User: The target is the ArnR1-like winged helix-turn-helix domain-containing protein from a Desulfurococcaceae archaeon.

Target sequence: MMKRCIHDVVYDILLSITNAGRPLKSRVCLASNLPLDRCERLLKVMEEYGLIYSRIIEGRRVYVLTERGYQYMGIYESLRDIFPLHYKPT

Starting nanobody, numbered sequentially like the target: QVQLQESGGGLVQPGGSLRLSCAASGRTGSTVATSWFRQAPGKEREFVAVATRSTDYKFYADSVQGRFTVSRDDAKNTVYLQMNSLKPEDTAVYYCAILFELSPNDYEEYWGQGTQVTVSA

Backbone model:
Amino acid sequence: MMKRCIHDVVYDILLSITNAGRPLKSRVCLASNLPLDRCERLLKVMEEYGLIYSRIIEGRRVYVLTERGYQYMGIYESLRDIFPLHYKPT
Amino acid sequence: QVQLQESGGGLVQPGGSLRLSCAASGRTGSTVATSWFRQAPGKEREFVAVATRSTDYKFYADSVQGRFTVSRDDAKNTVYLQMNSLKPEDTAVYYCAILFELSPNDYEEYWGQGTQVTVSA
């Protein structure tokens, strides 16, 4: 199991949503490398803190990044540039 | 209603350049981000680039990093994708997508119809 801190996992989730044309919960959680229950709980917290927004489209939950979500990605990338850690991006 | 119109696609030789435009018209909320996606025949739609409006954040797919640049002309309500050093692998239909915040916690995403880019000798 890869040793990621919470900010690495949040970034990986935001990145998977950014890269997907239709970021379904199942696709996002598969890309997160978390157990489904952990991923779903984290997604709820991320939405509560305004990093992502979700809605139901055709019976499926789809995610989008908010402005705060994109800001989070930018800050994370800046920190990585200043102090490159030995974690793999997803 | 919001309408998105892409333009600027075409046929170009490898190493060439194109500039795609995405113009938004109609009643809009606050723009959060403009994204570019592309879809080659027989492949899934893939992310190309995103630019946010207020934080000036930009992010590019690894396959286009250093070759493509997003920009915005607020006076024309238009977002651009400058594509340089084009490769045959860049051949695809390119779509723009704009995310609007209509009100707090109320987001709506609009997609254009796509514009064809063909890179071949």

All structures and outcomes here are a model's predictions, not measurements, and real binding may differ.

What does E109Q in the nanobody's CDR3 do?

Expert: This mutant is far less likely to bind, by the model. E109 only grazes target R55, yet with glutamine the nanobody can no longer be placed reliably. The swap keeps the size and removes the negative charge, so attraction to that arginine may matter. The starting nanobody remains the parent sequence.

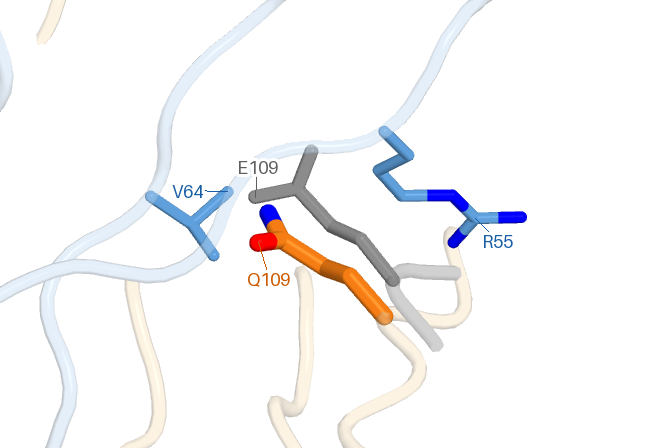
E109Q near target R55 and V64, with the old side chain gray, the new one orange and target residues blue. Here and below, any dashes link polar atoms that lie close in one sampled model; a bond that most other predictions lack is treated as absent in the text.

User: What about K58T/F59Y in CDR2?

Expert: The pair ranks higher and becomes the parent sequence. Binder position 58 makes no lasting contact either way, and Y59 rests against target L15 as F59 did. Tyrosine keeps the ring and adds a hydroxyl, but the contacts don't explain the gain or show which mutation supplies it.

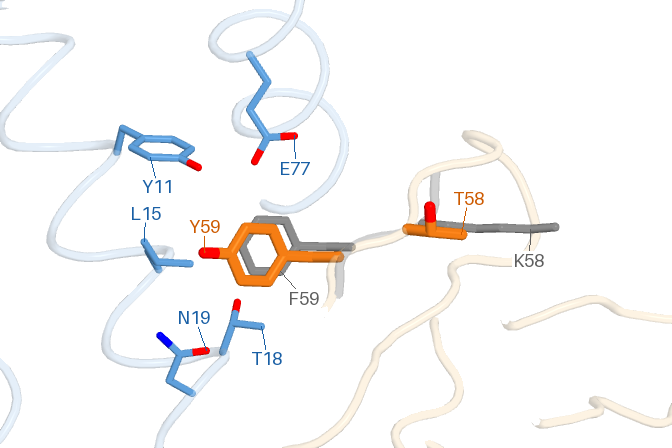
K58T/F59Y with target L15, T18 and N19.

User: And T52L/Y107R, across CDR2 and CDR3?

Expert: It is expected to hurt badly and is dropped. In the parent, T52 lies against target Y70, and Y107 against target Y53 and T66; the mutant has no dependable binding mode. Leucine may fit poorly, or a flexible, charged arginine may be a bad substitute for the ring.

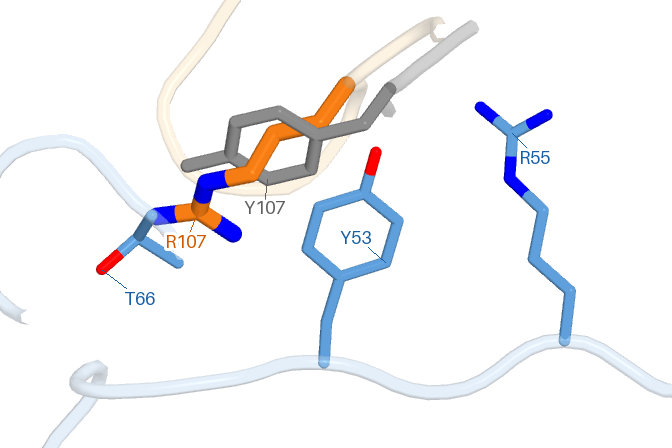
Y107R beside target Y53, R55 and T66.

User: How does S54H/L99Q, in the same two loops, fare?

Expert: It ranks about the same, so the parent sequence stays. H54 still touches target E67 but loses serine's hydrogen bond to it. Q99 keeps leucine's contact with target V64 and adds a hydrogen bond to the backbone of target L65. The loss and gain may offset each other.

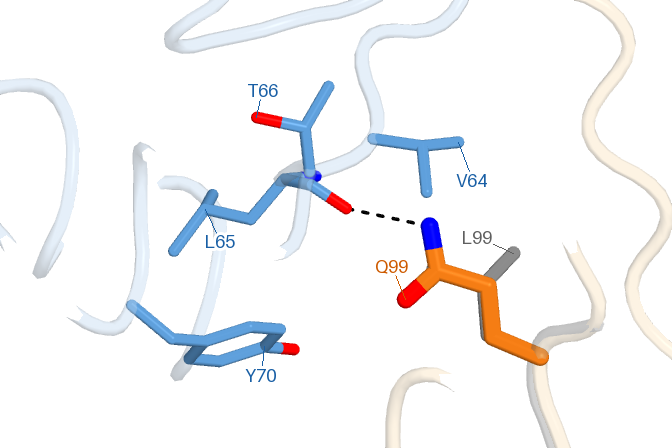
L99Q with target V64, L65, T66 and Y70.

User: What if a CDR1 mutation joins E109Q, as A33M/E109Q?

Expert: That is computed to be strongly unfavorable. The parent's small A33 sits against target Y70, while E109 has no stable contact there, and the mutant gives no convincing complex. Methionine could crowd the site, but E109Q was already damaging alone, so A33M can't be judged separately.

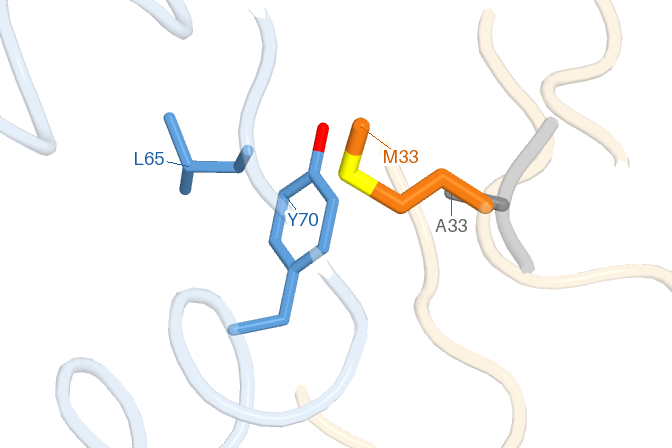
A33M laid onto the earlier design's pose, near target L65 and Y70.

User: What happens with Y57L/Y107L?

Expert: The mutant ranks far lower. Y57 in CDR2 lies along a target helix, touching Y70, M73, G74 and E77 and hydrogen bonding to E77, while binder Y107 covers target Y53 and T66. With two leucines, the placement becomes uncertain. Hydrophobicity alone seems unable to replace at least one of these tyrosines.

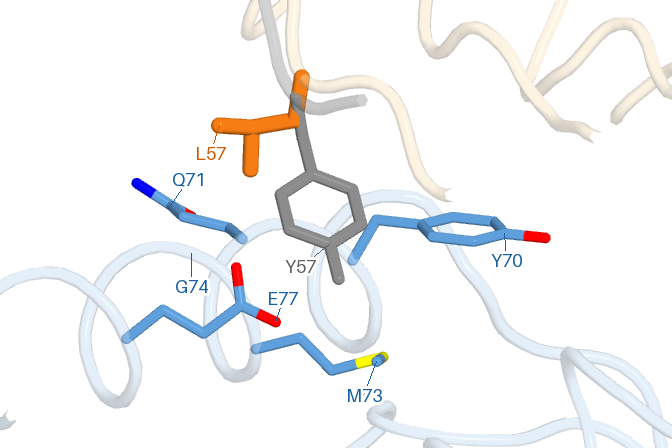
Y57L with target Y70, M73, G74 and E77.

User: And Y57S/Y107W at those positions?

Expert: By the model, binding is much less likely, and no reliable arrangement emerges. Serine is probably too short to cover the target helix and reach E77. Tryptophan stays aromatic but may be too bulky beside target Y53 and T66. Either could be responsible, and neither is kept.

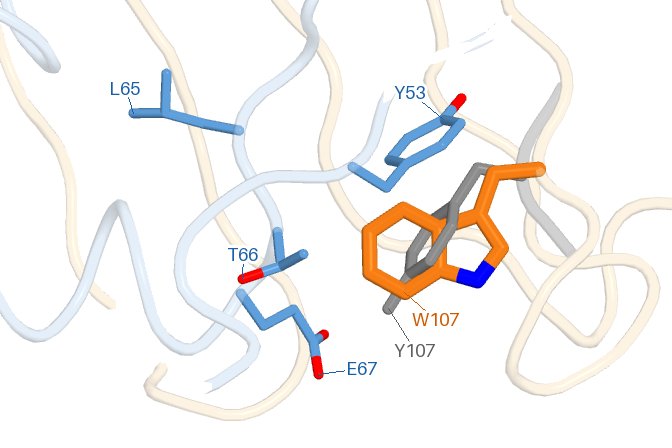
Y107W near target Y53, L65, T66 and E67.

User: What does A33V do in CDR1?

Expert: It is expected to help, and it joins the parent sequence. Valine keeps alanine's contact with target Y70 and also reaches target E67, suggesting that its extra methyl groups fill spare room.

Elsewhere, binder T52 and the backbone of binder R53 pick up target E67, and framework R45 hydrogen bonds to the backbone of target G21. In exchange, binder V32, F37 and N105 lose contacts with target Y70, A20 and Y53, respectively.

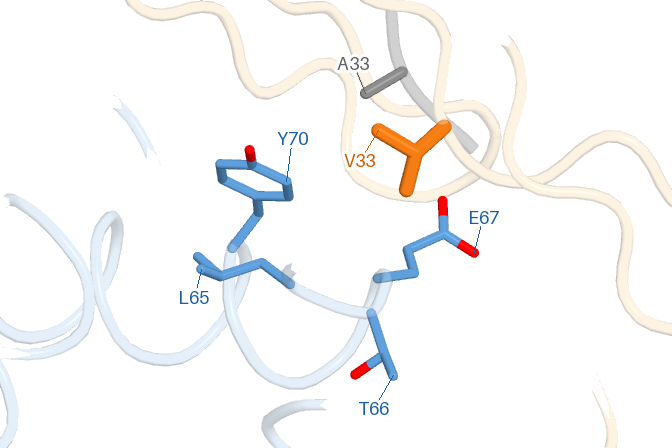
A33V among target L65, T66, E67 and Y70.

User: How about T34S/T52I, in CDR1 and CDR2?

Expert: This pair is computed to be favorable, and both mutations carry forward. Binder position 34 has no regular partner before or after. I52 touches target E67 and Y70 as threonine did, and its larger nonpolar surface may suit the ring better, though neither mutation is tested alone.

Binder V33 now reaches target T66, binder R53 forms a salt bridge with target E67, and binder S54 hydrogen bonds to target Q71. Binder F37 and T55 let go of target G21 and Q71.

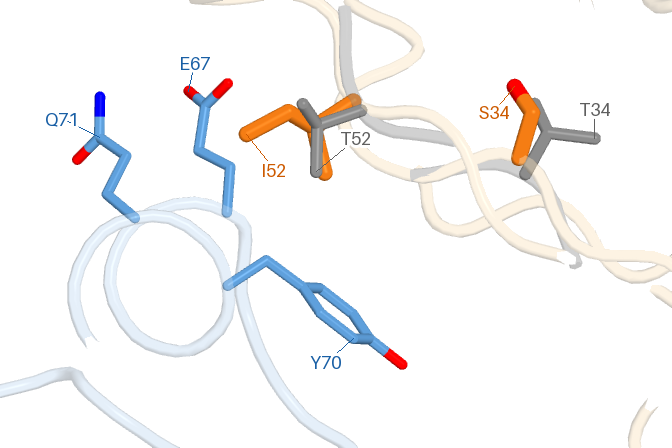
T34S/T52I with target E67, Y70 and Q71.

User: What does Y57V do by itself?

Expert: It ranks lower and is not kept. Valine gives up all of tyrosine's contacts along the target helix, including the hydrogen bond to E77, and binder S54 loses its bond to target Q71. Binder Y59 leaves target L15 for Y70 and E77, perhaps compensating in part. This single mutation suggests that position 57 needs tyrosine's reach, ring or hydroxyl.

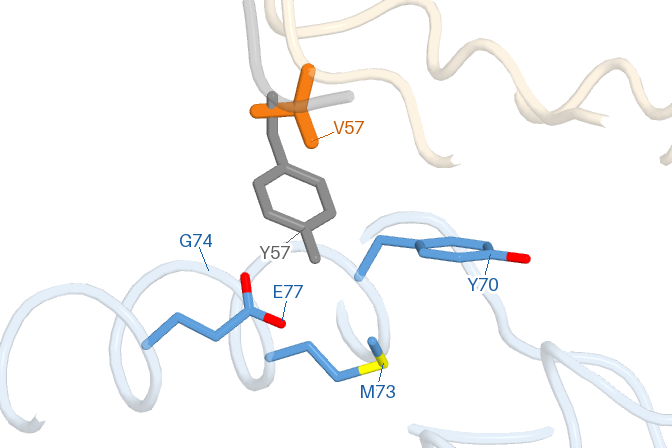
Y57V facing target Y70, M73, G74 and E77.

User: And changing both CDR2 tyrosines, with Y57K/Y59I?

Expert: The model makes this mutant far less likely to bind. Lysine might in principle pair with target E77, but K57 only brushes target G74. Binder position 59 trades target L15 and T18 for Y70, and the bond from binder S54 to target Q71 goes. Isoleucine has no hydroxyl to offer E77, which may be why this fares worse than Y57V.

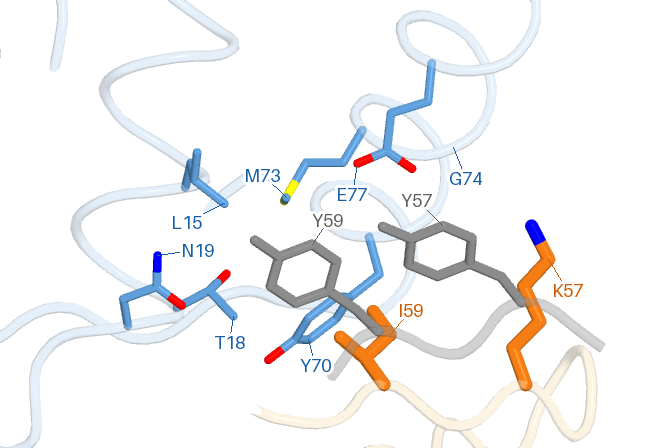
Y57K/Y59I with target L15, T18, Y70, G74 and E77.

User: What about L99Y/Y107W in CDR3?

Expert: It is expected to hurt greatly. The parent's L99 lightly touches target Y53, V64, L65 and T66, next to the patch under binder Y107. With both side chains enlarged, the model finds no trustworthy fit. Crowding is plausible, but there are no new contacts to confirm it.

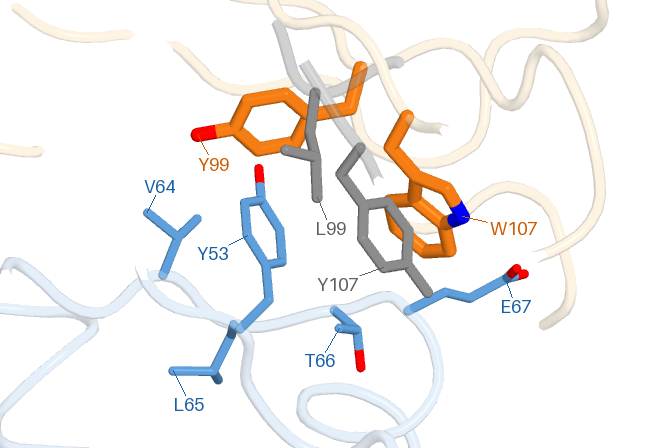
L99Y/Y107W near target Y53, V64, L65 and T66.

User: How does L99I/E101S in that loop compare?

Expert: It is computed to be unfavorable, so the parent sequence holds. I99 still skims target Y53, V64 and L65 but no longer T66, and binder position 101 has no firm contact in either form. Binder V33 also loses target T66, while I52 gains target Q71. Looser packing around T66 or the lost charge could contribute.

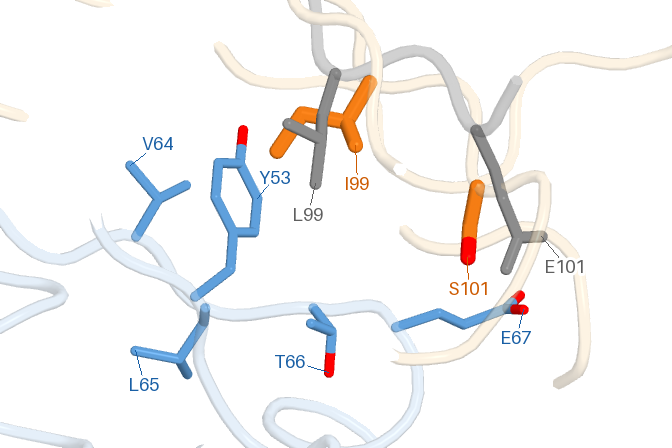
L99I/E101S with target Y53, V64, L65 and T66.

User: What comes of T55L/E108V, in CDR2 and CDR3?

Expert: That mutant ranks far below the parent sequence, and its position on the target is unresolved. Neither binder T55 nor E108 holds a steady contact in the parent, so the contacts don't explain this. Replacing polar residues with hydrophobic ones might disturb the loops.

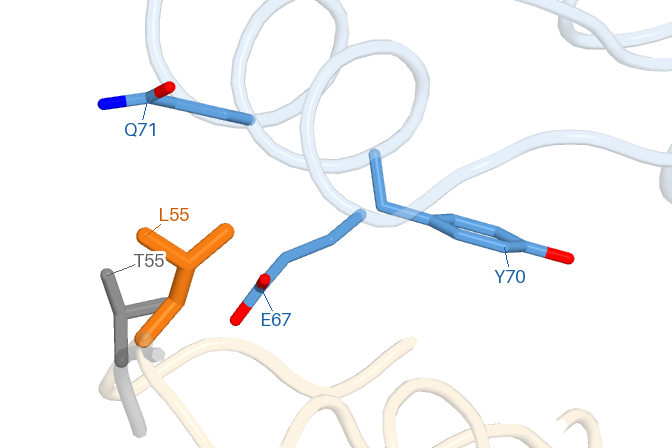
T55L near target E67, Y70 and Q71.

User: And L99V/Y107L?

Expert: Binding becomes much less likely, by the model. L107 still meets target Y53 and T66, but the shorter V99 retains only a faint touch on Y53, and binder V33 loses target T66. Touching the same residues need not mean fitting as well: leucine may lack the flat surface this patch prefers, although L99V could share the blame.

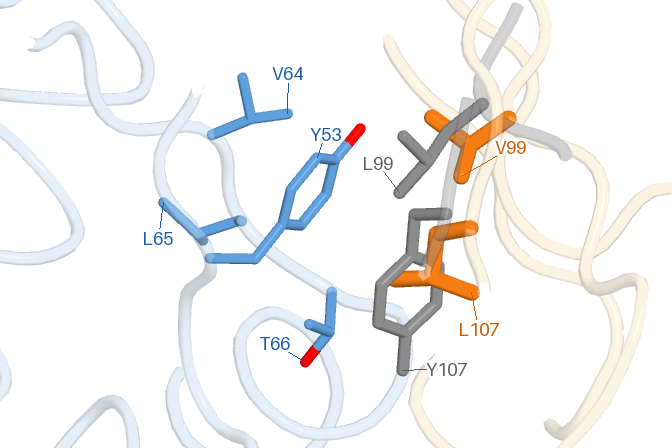
L99V/Y107L beside target Y53, V64, L65 and T66.

User: What does V33R do?

Expert: It is computed to be highly unfavorable. V33 nestles against target T66, E67 and Y70, and arginine leaves no credible docking. Since valine outranked alanine here, the site seems to have room for a compact nonpolar group but not a long, charged one.

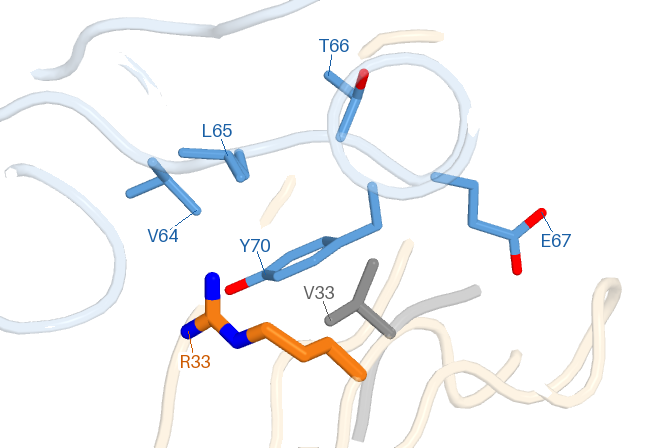
V33R among target T66, E67 and Y70.

User: How about Y57D/Y59N?

Expert: This is expected to hurt severely, with no well-defined complex. It removes both the ring lying along the target helix from Y70 to E77 and the ring against target L15 and T18. Short polar side chains probably can't cover those surfaces, and aspartate may also repel target E77.

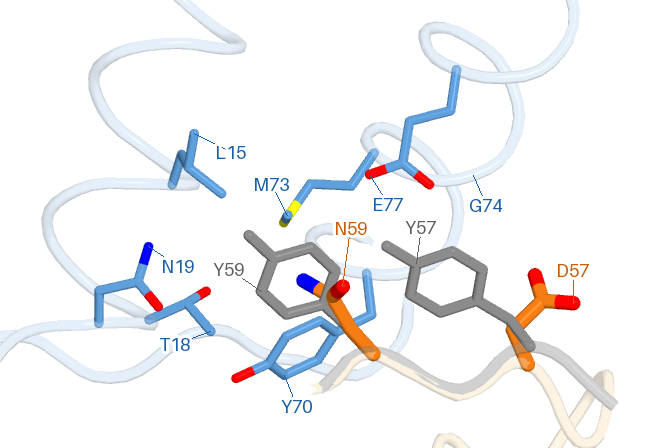
Y57D/Y59N laid onto the earlier design's pose, with target L15, T18, Y70 and E77.

User: And R53G/Y57H in CDR2?

Expert: It ranks much lower. Glycine removes binder R53's salt bridge to target E67, and H57 merely grazes target G74. Binder Y59 shifts from target L15 and T18 to Y70 and E77, much as with Y57V, and binder S54 loses target Q71. Histidine's smaller ring doesn't reproduce tyrosine's contacts, though the missing salt bridge may also count.

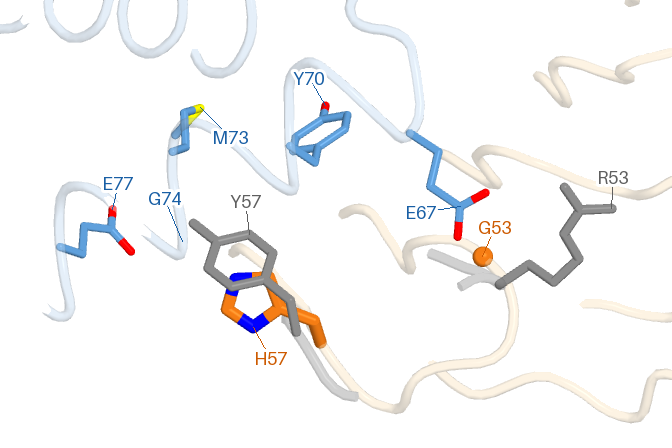
R53G/Y57H with target E67, Y70, G74 and E77.

User: What happens with L99V/E109L?

Expert: The model rates it far less likely to bind, and it is discarded. In this parent, E109 forms a salt bridge with target R55, which leucine cannot make, and valine shortens binder L99 beside target Y53 and V64. The mutant has no settled placement. That agrees with E109Q in suggesting a need for the charge, but L99V may contribute.

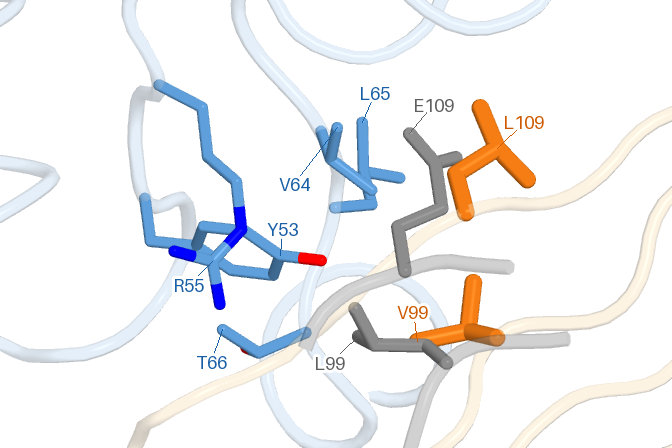
L99V/E109L near target Y53, R55 and V64.

User: Which design is best overall?

Expert: The one carrying A33V/T34S/T52I/K58T/F59Y. It ranks far higher than the starting nanobody, and its interface is predicted with moderate confidence.

Final sequence: QVQLQESGGGLVQPGGSLRLSCAASGRTGSTVVSSWFRQAPGKEREFVAVAIRSTDYTYYADSVQGRFTVSRDDAKNTVYLQMNSLKPEDTAVYYCAILFELSPNDYEEYWGQGTQVTVSA

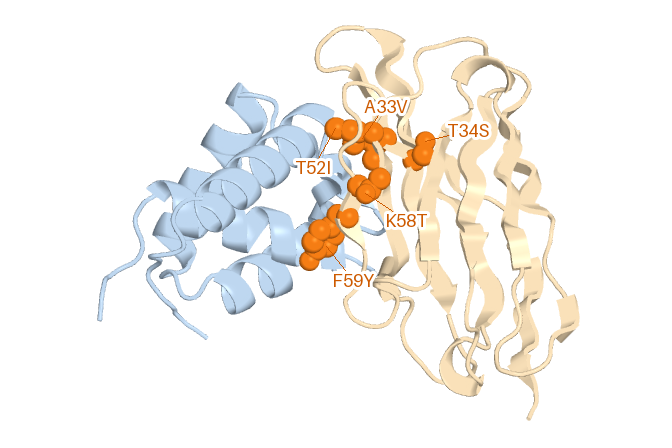
The whole final complex, with the target pale blue, the binder pale orange and side chains that differ from the start as orange spheres.

User: What does this target want from a binder?

Expert: The predictions favor compact nonpolar side chains around target Y70 and E67: valine at binder position 33, supported by V32, V50 and I52. Polar partners complete that patch, with binder R53 pairing with target E67 and binder S54 hydrogen bonding to target E67 and Q71. Of the retained mutations, only A33V is shown to help on its own.

They also favor tyrosines on the surrounding surfaces: binder Y57 along the helix to target E77, Y59 on target L15 and T18, and Y107 on target Y53 and T66. The case is clearest for Y57, since the others change only in pairs. In CDR3, the model prefers an acidic residue at 109 opposite target R55, and no mutant replacing L99 ranks higher. The framework takes part too, with E44 pairing with target R27, R45 bonding to target G21 and F47 resting on target T18 and N19, though no mutation tests these.

The changes to avoid, by these predictions, are a long, charged side chain at binder position 33, replacing Y57 or Y107, and neutralizing E109. Even residues with no steady contact deserve caution, as making binder T55 and E108 hydrophobic together is expected to hurt greatly.